# Designing a minibinder against a Dulem virus 29 protein

The target is a DUF1566 domain-containing protein from Dulem virus 29.

Target sequence: MKLTWIENKGVLIEIDGEIPHKFIVFKRDIEEKKDWWDGKKACEDIFCRMTTSQELSIIYENKEEINKLMTENGGEPLKEDFYWSSSEYSYNSAWSQSFSNGSIYRSYGKSDGNYVRPVLAF

Starting binder: MKKYVDIIAEDENGEIHEIRVPKKNVSSNTITEADKAEAMAELKRIAKKQGIDPELIKATLTLTVE

In silico complex, binder last:
Amino acid sequence: MKLTWIENKGVLIEIDGEIPHKFIVFKRDIEEKKDWWDGKKACEDIFCRMTTSQELSIIYENKEEINKLMTENGGEPLKEDFYWSSSEYSYNSAWSQSFSNGSIYRSYGKSDGNYVRPVLAF
Amino acid sequence: MKKYVDIIAEDENGEIHEIRVPKKNVSSNTITEADKAEAMAELKRIAKKQGIDPELIKATLTLTVE
Repeated sequence: MKLTWIENKGVLIEIDGEIPHKFIVFKRDIEEKKDWWDGKKACEDIFCRMTTSQELSIIYENKEEINKLMTENGGEPLKEDFYWSSSEYSYNSAWSQSFSNGSIYRSYGKSDGNYVRPVLAF
Repeated sequence: MKKYVDIIAEDENGEIHEIRVPKKNVSSNTITEADKAEAMAELKRIAKKQGIDPELIKATLTLTVE
């Protein structure tokens, strides 16, 4: 796995394997906690998307290096709180992950506010 | 190999809450007292954020290995 700062965008994550995967963790959060629908729309408004729950877990596992790159390059480090994913559990709930301890809440109520870190995909 | 303590909790309204907590001692194949304490602390934190009375939650803990 390779992590690279991309000027004006964020941290590129490159995952080697039989099916290579790469995405850019955007340089900042959406301003304020958002409910799930507003968070999804806010990402789309800047030509990004929410992470999947799998991508969010990858970001958490690499949080220390990502935050170092963010801080060194003028980006915003990930906060010690829950972040939304695009992965739905039901029509009223979606997966969220705590960046304080890595706990995954699969049935987080969509009407509640969580942080959102947009991603860019290729 | 990753190990988790999975919490399945039912609140007083019958709503189901599913939380997966990473297990810190991955050499253990049991839910230790430390694991239970961490899971219950996490459940309390989430209940507080969601306005749910933690004293009225019924929870089941399961060990999961991935």

All structures and binding changes here are computed predictions, not experimental observations.

## The binder's helix and strands

Problem. The first mutant has phenylalanine in place of the binder's Ile46, a helix residue resting on the target's Phe82 and Tyr105. Is it predicted to bind more strongly or more weakly than the starting design?

Solution. Far more strongly. Phe46 leaves Phe82 but stays on Tyr105. The binder's Glu42 now packs against and hydrogen-bonds to that tyrosine, while its His17 shifts from Tyr105 to the target's Ser107. An aromatic ring probably suits the tyrosine's flat face. Phe46 is kept.

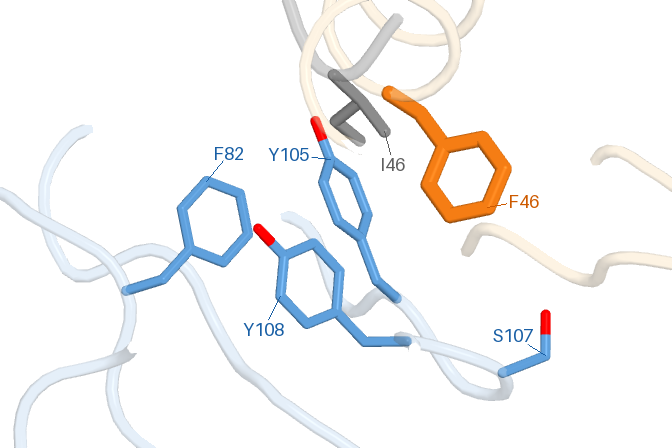
Phenylalanine in place of Ile46 near the target's Phe82 and Tyr105, with the old side chain gray, the new one orange and target residues blue. Dashes in these pictures mark polar contacts in a single prediction; the discussion ignores those that don't recur across predictions.

Problem. This mutant has histidine in place of Arg45, isoleucine in place of Phe46 and tyrosine in place of Lys49. Along the helix, Arg45 grazes the target's Asn101 and Tyr105, Phe46 lies on Tyr105, and Lys49 on Phe82 and Tyr108. Is predicted binding worse than for the best design so far?

Solution. Yes, far worse, with no reliable placement on the target. Losing Phe46 probably hurts, but the starting design forms an interface with isoleucine there, so the other mutations may contribute.

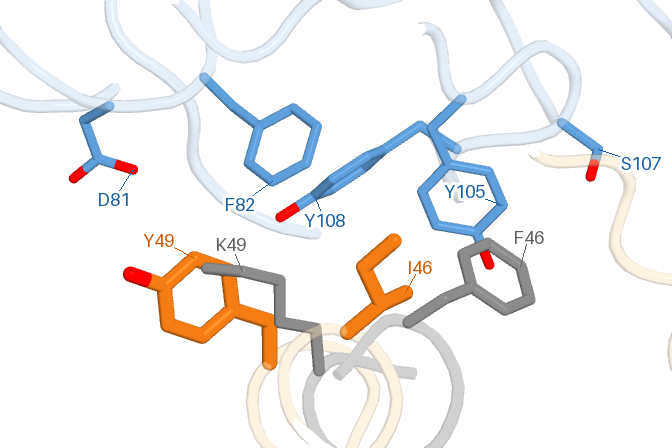
Tyrosine in place of Lys49 and isoleucine in place of Phe46, near the target's Phe82, Tyr105 and Tyr108.

Problem. Suppose we put leucine in place of Glu18, tyrosine in place of Glu42 and leucine in place of Phe46. Glu18, on the second strand, forms a salt bridge with the target's Arg106 and a hydrogen bond to Tyr89. Glu42 hydrogen-bonds to the target's Asn101, Ser103 and Tyr105, and Phe46 packs on Tyr105. Would you expect a stronger or weaker binder?

Solution. Much weaker, in the prediction, and its position is uncertain. Two carboxylates and an aromatic ring go together, so no single loss can be blamed.

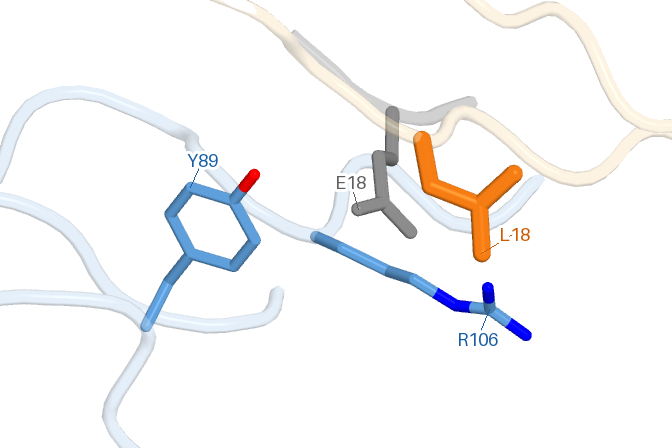
Leucine in place of Glu18, overlaid on the earlier complex beside the target's Tyr89 and Arg106.

Problem. Take tyrosine in place of Lys2, whose salt bridge links the first strand to the target's Glu61, and histidine in place of Phe46, which lies on the target's Tyr105. Does this undermine predicted binding?

Solution. Yes, severely, leaving no convincing complex. Tyrosine cannot form the salt bridge, and histidine is smaller and more polar than phenylalanine. Either could matter.

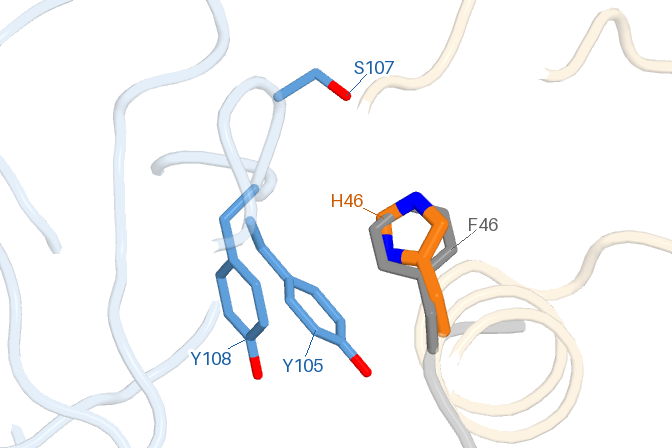
Histidine in place of Phe46, near the target's Tyr105, Ser107 and Tyr108.

## The pairing strand and its surroundings

Problem. Consider arginine in place of Glu18, which pairs with the target's Arg106 through both backbone and charge. Is this mutant modelled as stronger or weaker than the best design so far?

Solution. Far weaker. The binder sits differently, and Arg18 finds no lasting partner. Repulsion from Arg106 is the likely cause.

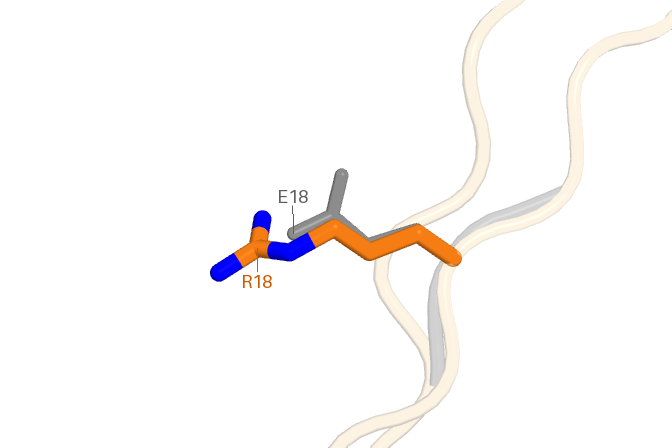
Arginine in place of Glu18, with the designs superposed and no target residue close enough to draw.

Problem. Next come leucine in place of Ala9 on the first strand, methionine in place of Lys23 in a loop, and methionine in place of Leu43 in the helix. None of these positions holds a steady contact with the target. Is predicted binding worse?

Solution. No, it is better. The new residues also stay off the target. Elsewhere, the binder's Asp6 gains a salt bridge to the target's Arg106, its Pro22 packs on the target's Ser103, and its Glu42 loses a hydrogen bond to that serine. Altered packing within the binder may be responsible, though no mutation can be singled out. All three are kept.

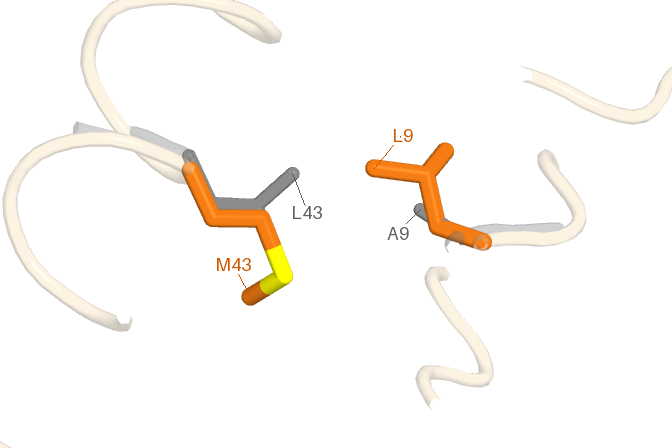
Leucine in place of Ala9 and methionine in place of Leu43, with no target residue close enough to draw.

Problem. Gln50, in the helix, packs on the target's Tyr108 and hydrogen-bonds to Asp112 and the backbone of Gly109. With arginine in place of Gln50, would you expect stronger or weaker binding?

Solution. The prediction is much weaker. Arg50 makes no steady contact, despite the acidic partner on offer. The binder's Lys49 gains a hydrogen bond to the target's Tyr108, but Asp6 loses its salt bridge and Glu18 loses some contacts. The site seems to suit glutamine's shorter, neutral side chain.

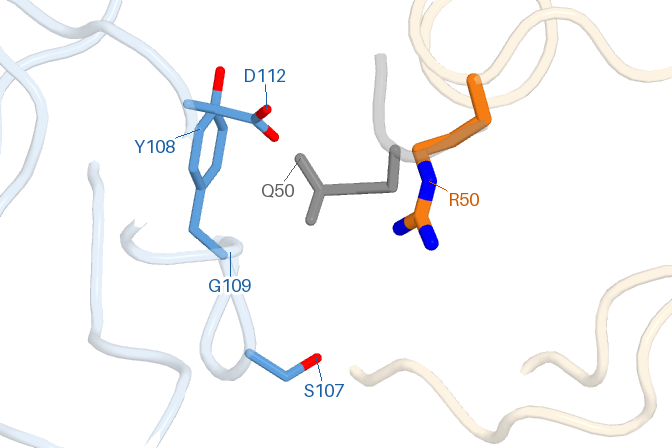
Arginine in place of Gln50, near the target's Tyr108, Gly109 and Asp112.

Problem. This mutant has tryptophan in place of Ile16, which only brushes the target's Tyr89, and glutamine in place of Glu18, the partner of Tyr89 and Arg106. Do these second-strand mutations undermine predicted binding?

Solution. Yes, they weaken it. Trp16 adds a backbone hydrogen bond to Tyr89. Gln18 keeps the backbone pairing, but loses its hydrogen bond to Tyr89 and trades the salt bridge for a hydrogen bond. The missing charge is a plausible cause, though tryptophan may share the blame.

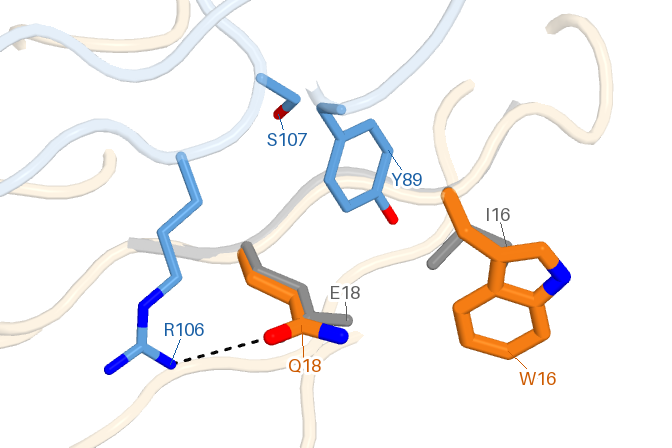
Glutamine in place of Glu18 and tryptophan in place of Ile16, near the target's Tyr89, Arg106 and Ser107.

Problem. Further along that strand, put lysine in place of Arg20, glutamine in place of Val21 and isoleucine in place of Pro22. Arg20 pairs backbones with the target's Ile104, Val21 skims Ser103, and Pro22 rests on Gly102 and Ser103. Is predicted binding stronger or weaker?

Solution. Far weaker, with no dependable binding position. Changing three consecutive residues may disturb the strand's fit, but their effects cannot be separated.

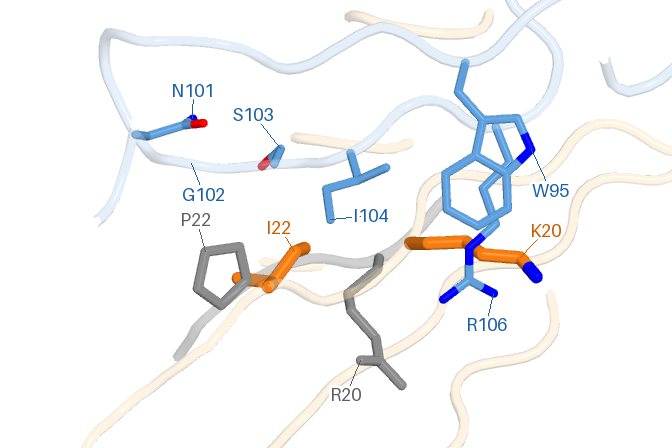
Lysine in place of Arg20 and isoleucine in place of Pro22, overlaid on the earlier complex near the target's Gly102, Ser103 and Ile104.

Problem. Asn13 lies in a binder loop without steady target contact. With aspartate in place of Asn13, is predicted binding worse than for the best design so far?

Solution. No, they are comparable. Asp13 also stays clear, so its charge probably has little to act on. Asn13 remains.

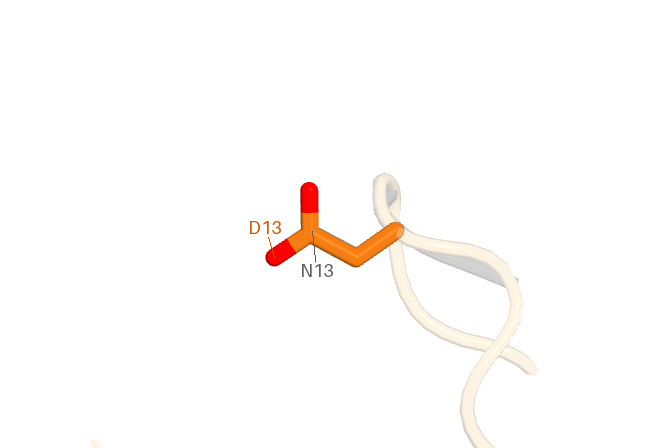
Aspartate in place of Asn13, with no target residue close enough to draw.

## Side chains on the helix and sheet

Problem. Glu42 now hydrogen-bonds to the target's Asn101 and Tyr105 and packs on Ser103 and Tyr105. With methionine in place of Glu42, would you expect a stronger or weaker binder?

Solution. Far weaker, as modelled, and it cannot be placed with any certainty. Methionine has similar reach but is a poor hydrogen-bond partner, suggesting that this patch needs the carboxylate.

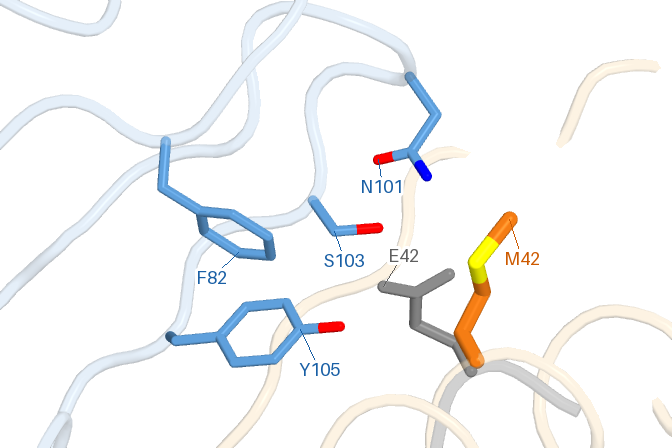
Methionine in place of Glu42, near the target's Asn101, Ser103 and Tyr105.

Problem. Does aspartate in place of Glu18, which contacts the target's Tyr89, Arg106 and Ser107, undermine predicted binding?

Solution. No, it keeps pace. Asp18 loses the hydrogen bond to Tyr89, but retains the salt bridge and extends the backbone pairing to Ser107. Together with the arginine and glutamine mutants, this suggests that charge matters more than length. Glu18 remains.

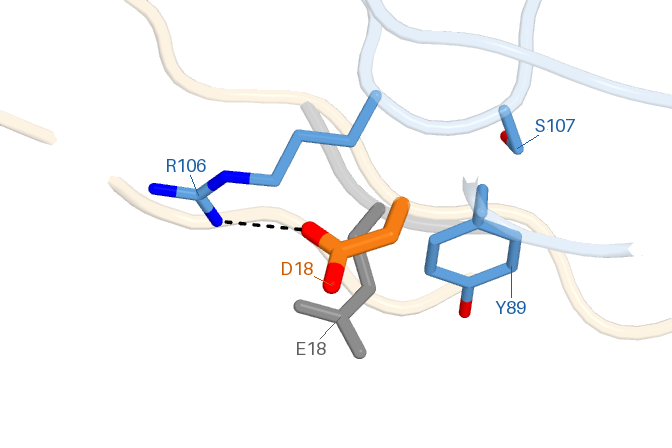
Aspartate in place of Glu18, near the target's Tyr89, Arg106 and Ser107.

Problem. Arg20 pairs with and packs on the target's Ile104, close to the like charge of Arg106. With glutamine in place of Arg20, is predicted binding stronger or weaker?

Solution. Neither; it is about on par. Gln20 keeps the backbone bond, while the packing and the charge conflict both go, perhaps cancelling out. Arg20 remains.

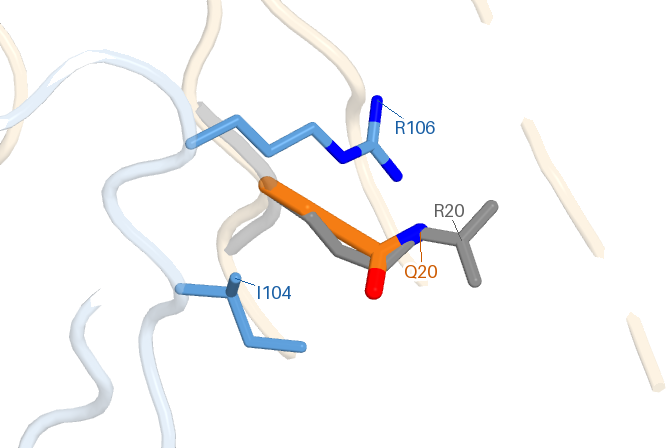
Glutamine in place of Arg20, near the target's Ile104 and Arg106.

Problem. Take proline in place of Val21, which lightly touches the target's Ser103, and alanine in place of Gln50, which engages Tyr108, Gly109 and Asp112. Is predicted binding worse?

Solution. Yes, much worse, and no credible complex emerges. Proline lacks a backbone hydrogen donor and can distort a strand, while alanine cannot make glutamine's side-chain hydrogen bonds. Either or both may be responsible.

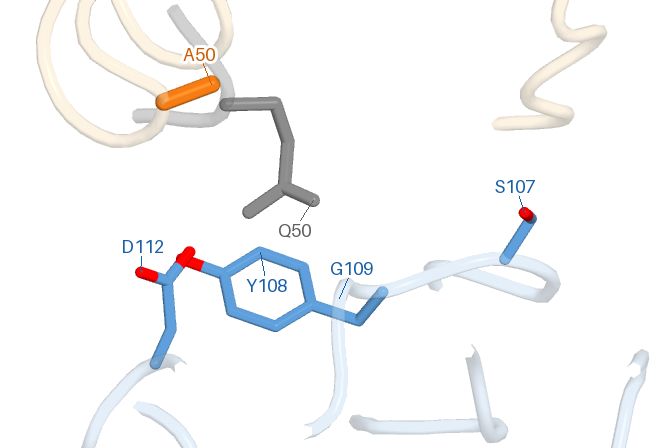
Alanine in place of Gln50, near the target's Tyr108, Gly109 and Asp112.

Problem. Ile19, on the second strand, packs against the target's Tyr105. With arginine in place of Ile19, would you expect stronger or weaker binding?

Solution. Far weaker binding is predicted. The binder adopts another position, where Arg19 has no steady partner. A long, charged side chain probably fits poorly where a compact hydrophobic one meets the ring.

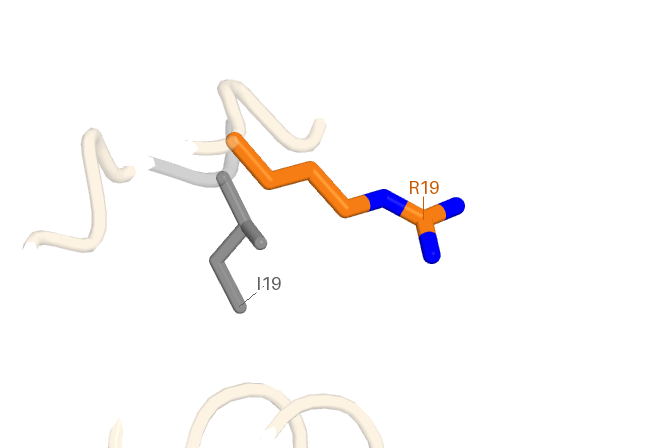
Arginine in place of Ile19, with the designs superposed and no target residue close enough to draw.

Problem. Consider leucine in place of Ile7 on the first strand and lysine in place of Glu55 on the third. Neither original residue steadily touches the target. Does this undermine the predicted binding of the best design so far?

Solution. No, it builds on it. Neither new residue makes steady contact either, so the contacts do not explain the improvement. Both mutations are kept.

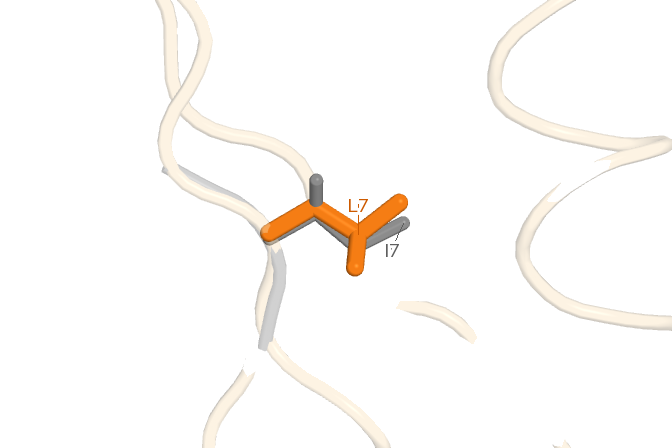
Leucine in place of Ile7, with no target residue close enough to draw.

## The whole interface

That last mutant is the best overall, predicted to bind far better than the starting design. It carries Leu7, Leu9, Met23, Met43, Phe46 and Lys55.

Final binder: MKKYVDLILEDENGEIHEIRVPMKNVSSNTITEADKAEAMAEMKRFAKKQGIDPKLIKATLTLTVE

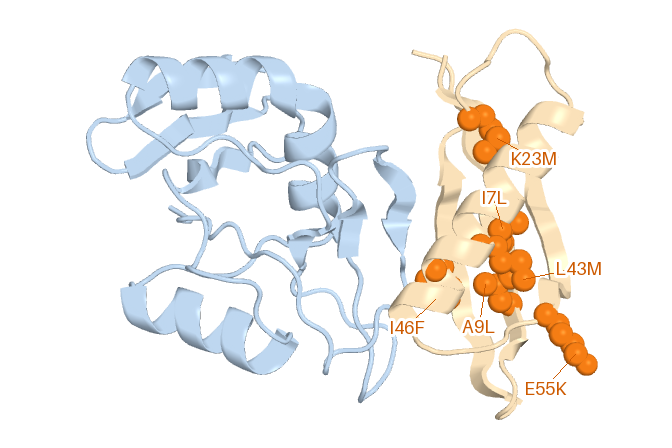
The final complex, with the target pale blue, the binder pale orange and the side chains that differ from the start as orange spheres.

The predictions favor a binder strand that pairs with the target's Ile104 and Arg106 through positions 20 and 18. Position 18 prefers an acid, glutamate or aspartate, whereas position 20 accepts arginine or glutamine. Around the target's Tyr105, they favor aromatic Phe46, hydrophobic Ile19 and hydrogen-bonding Glu42, with the neutral amide of Gln50 reaching the target's Gly109 and Asp112. The binder's Lys2, Asp6, His17, Pro22 and Lys49 add contacts whose individual worth is untested.

The predictions argue against arginine at 18, 19 or 50 and methionine at 42, and, less directly, against neutralizing position 18 or putting proline at 21. Positions away from the target are also worth varying, since two groups of such mutations improve predicted binding.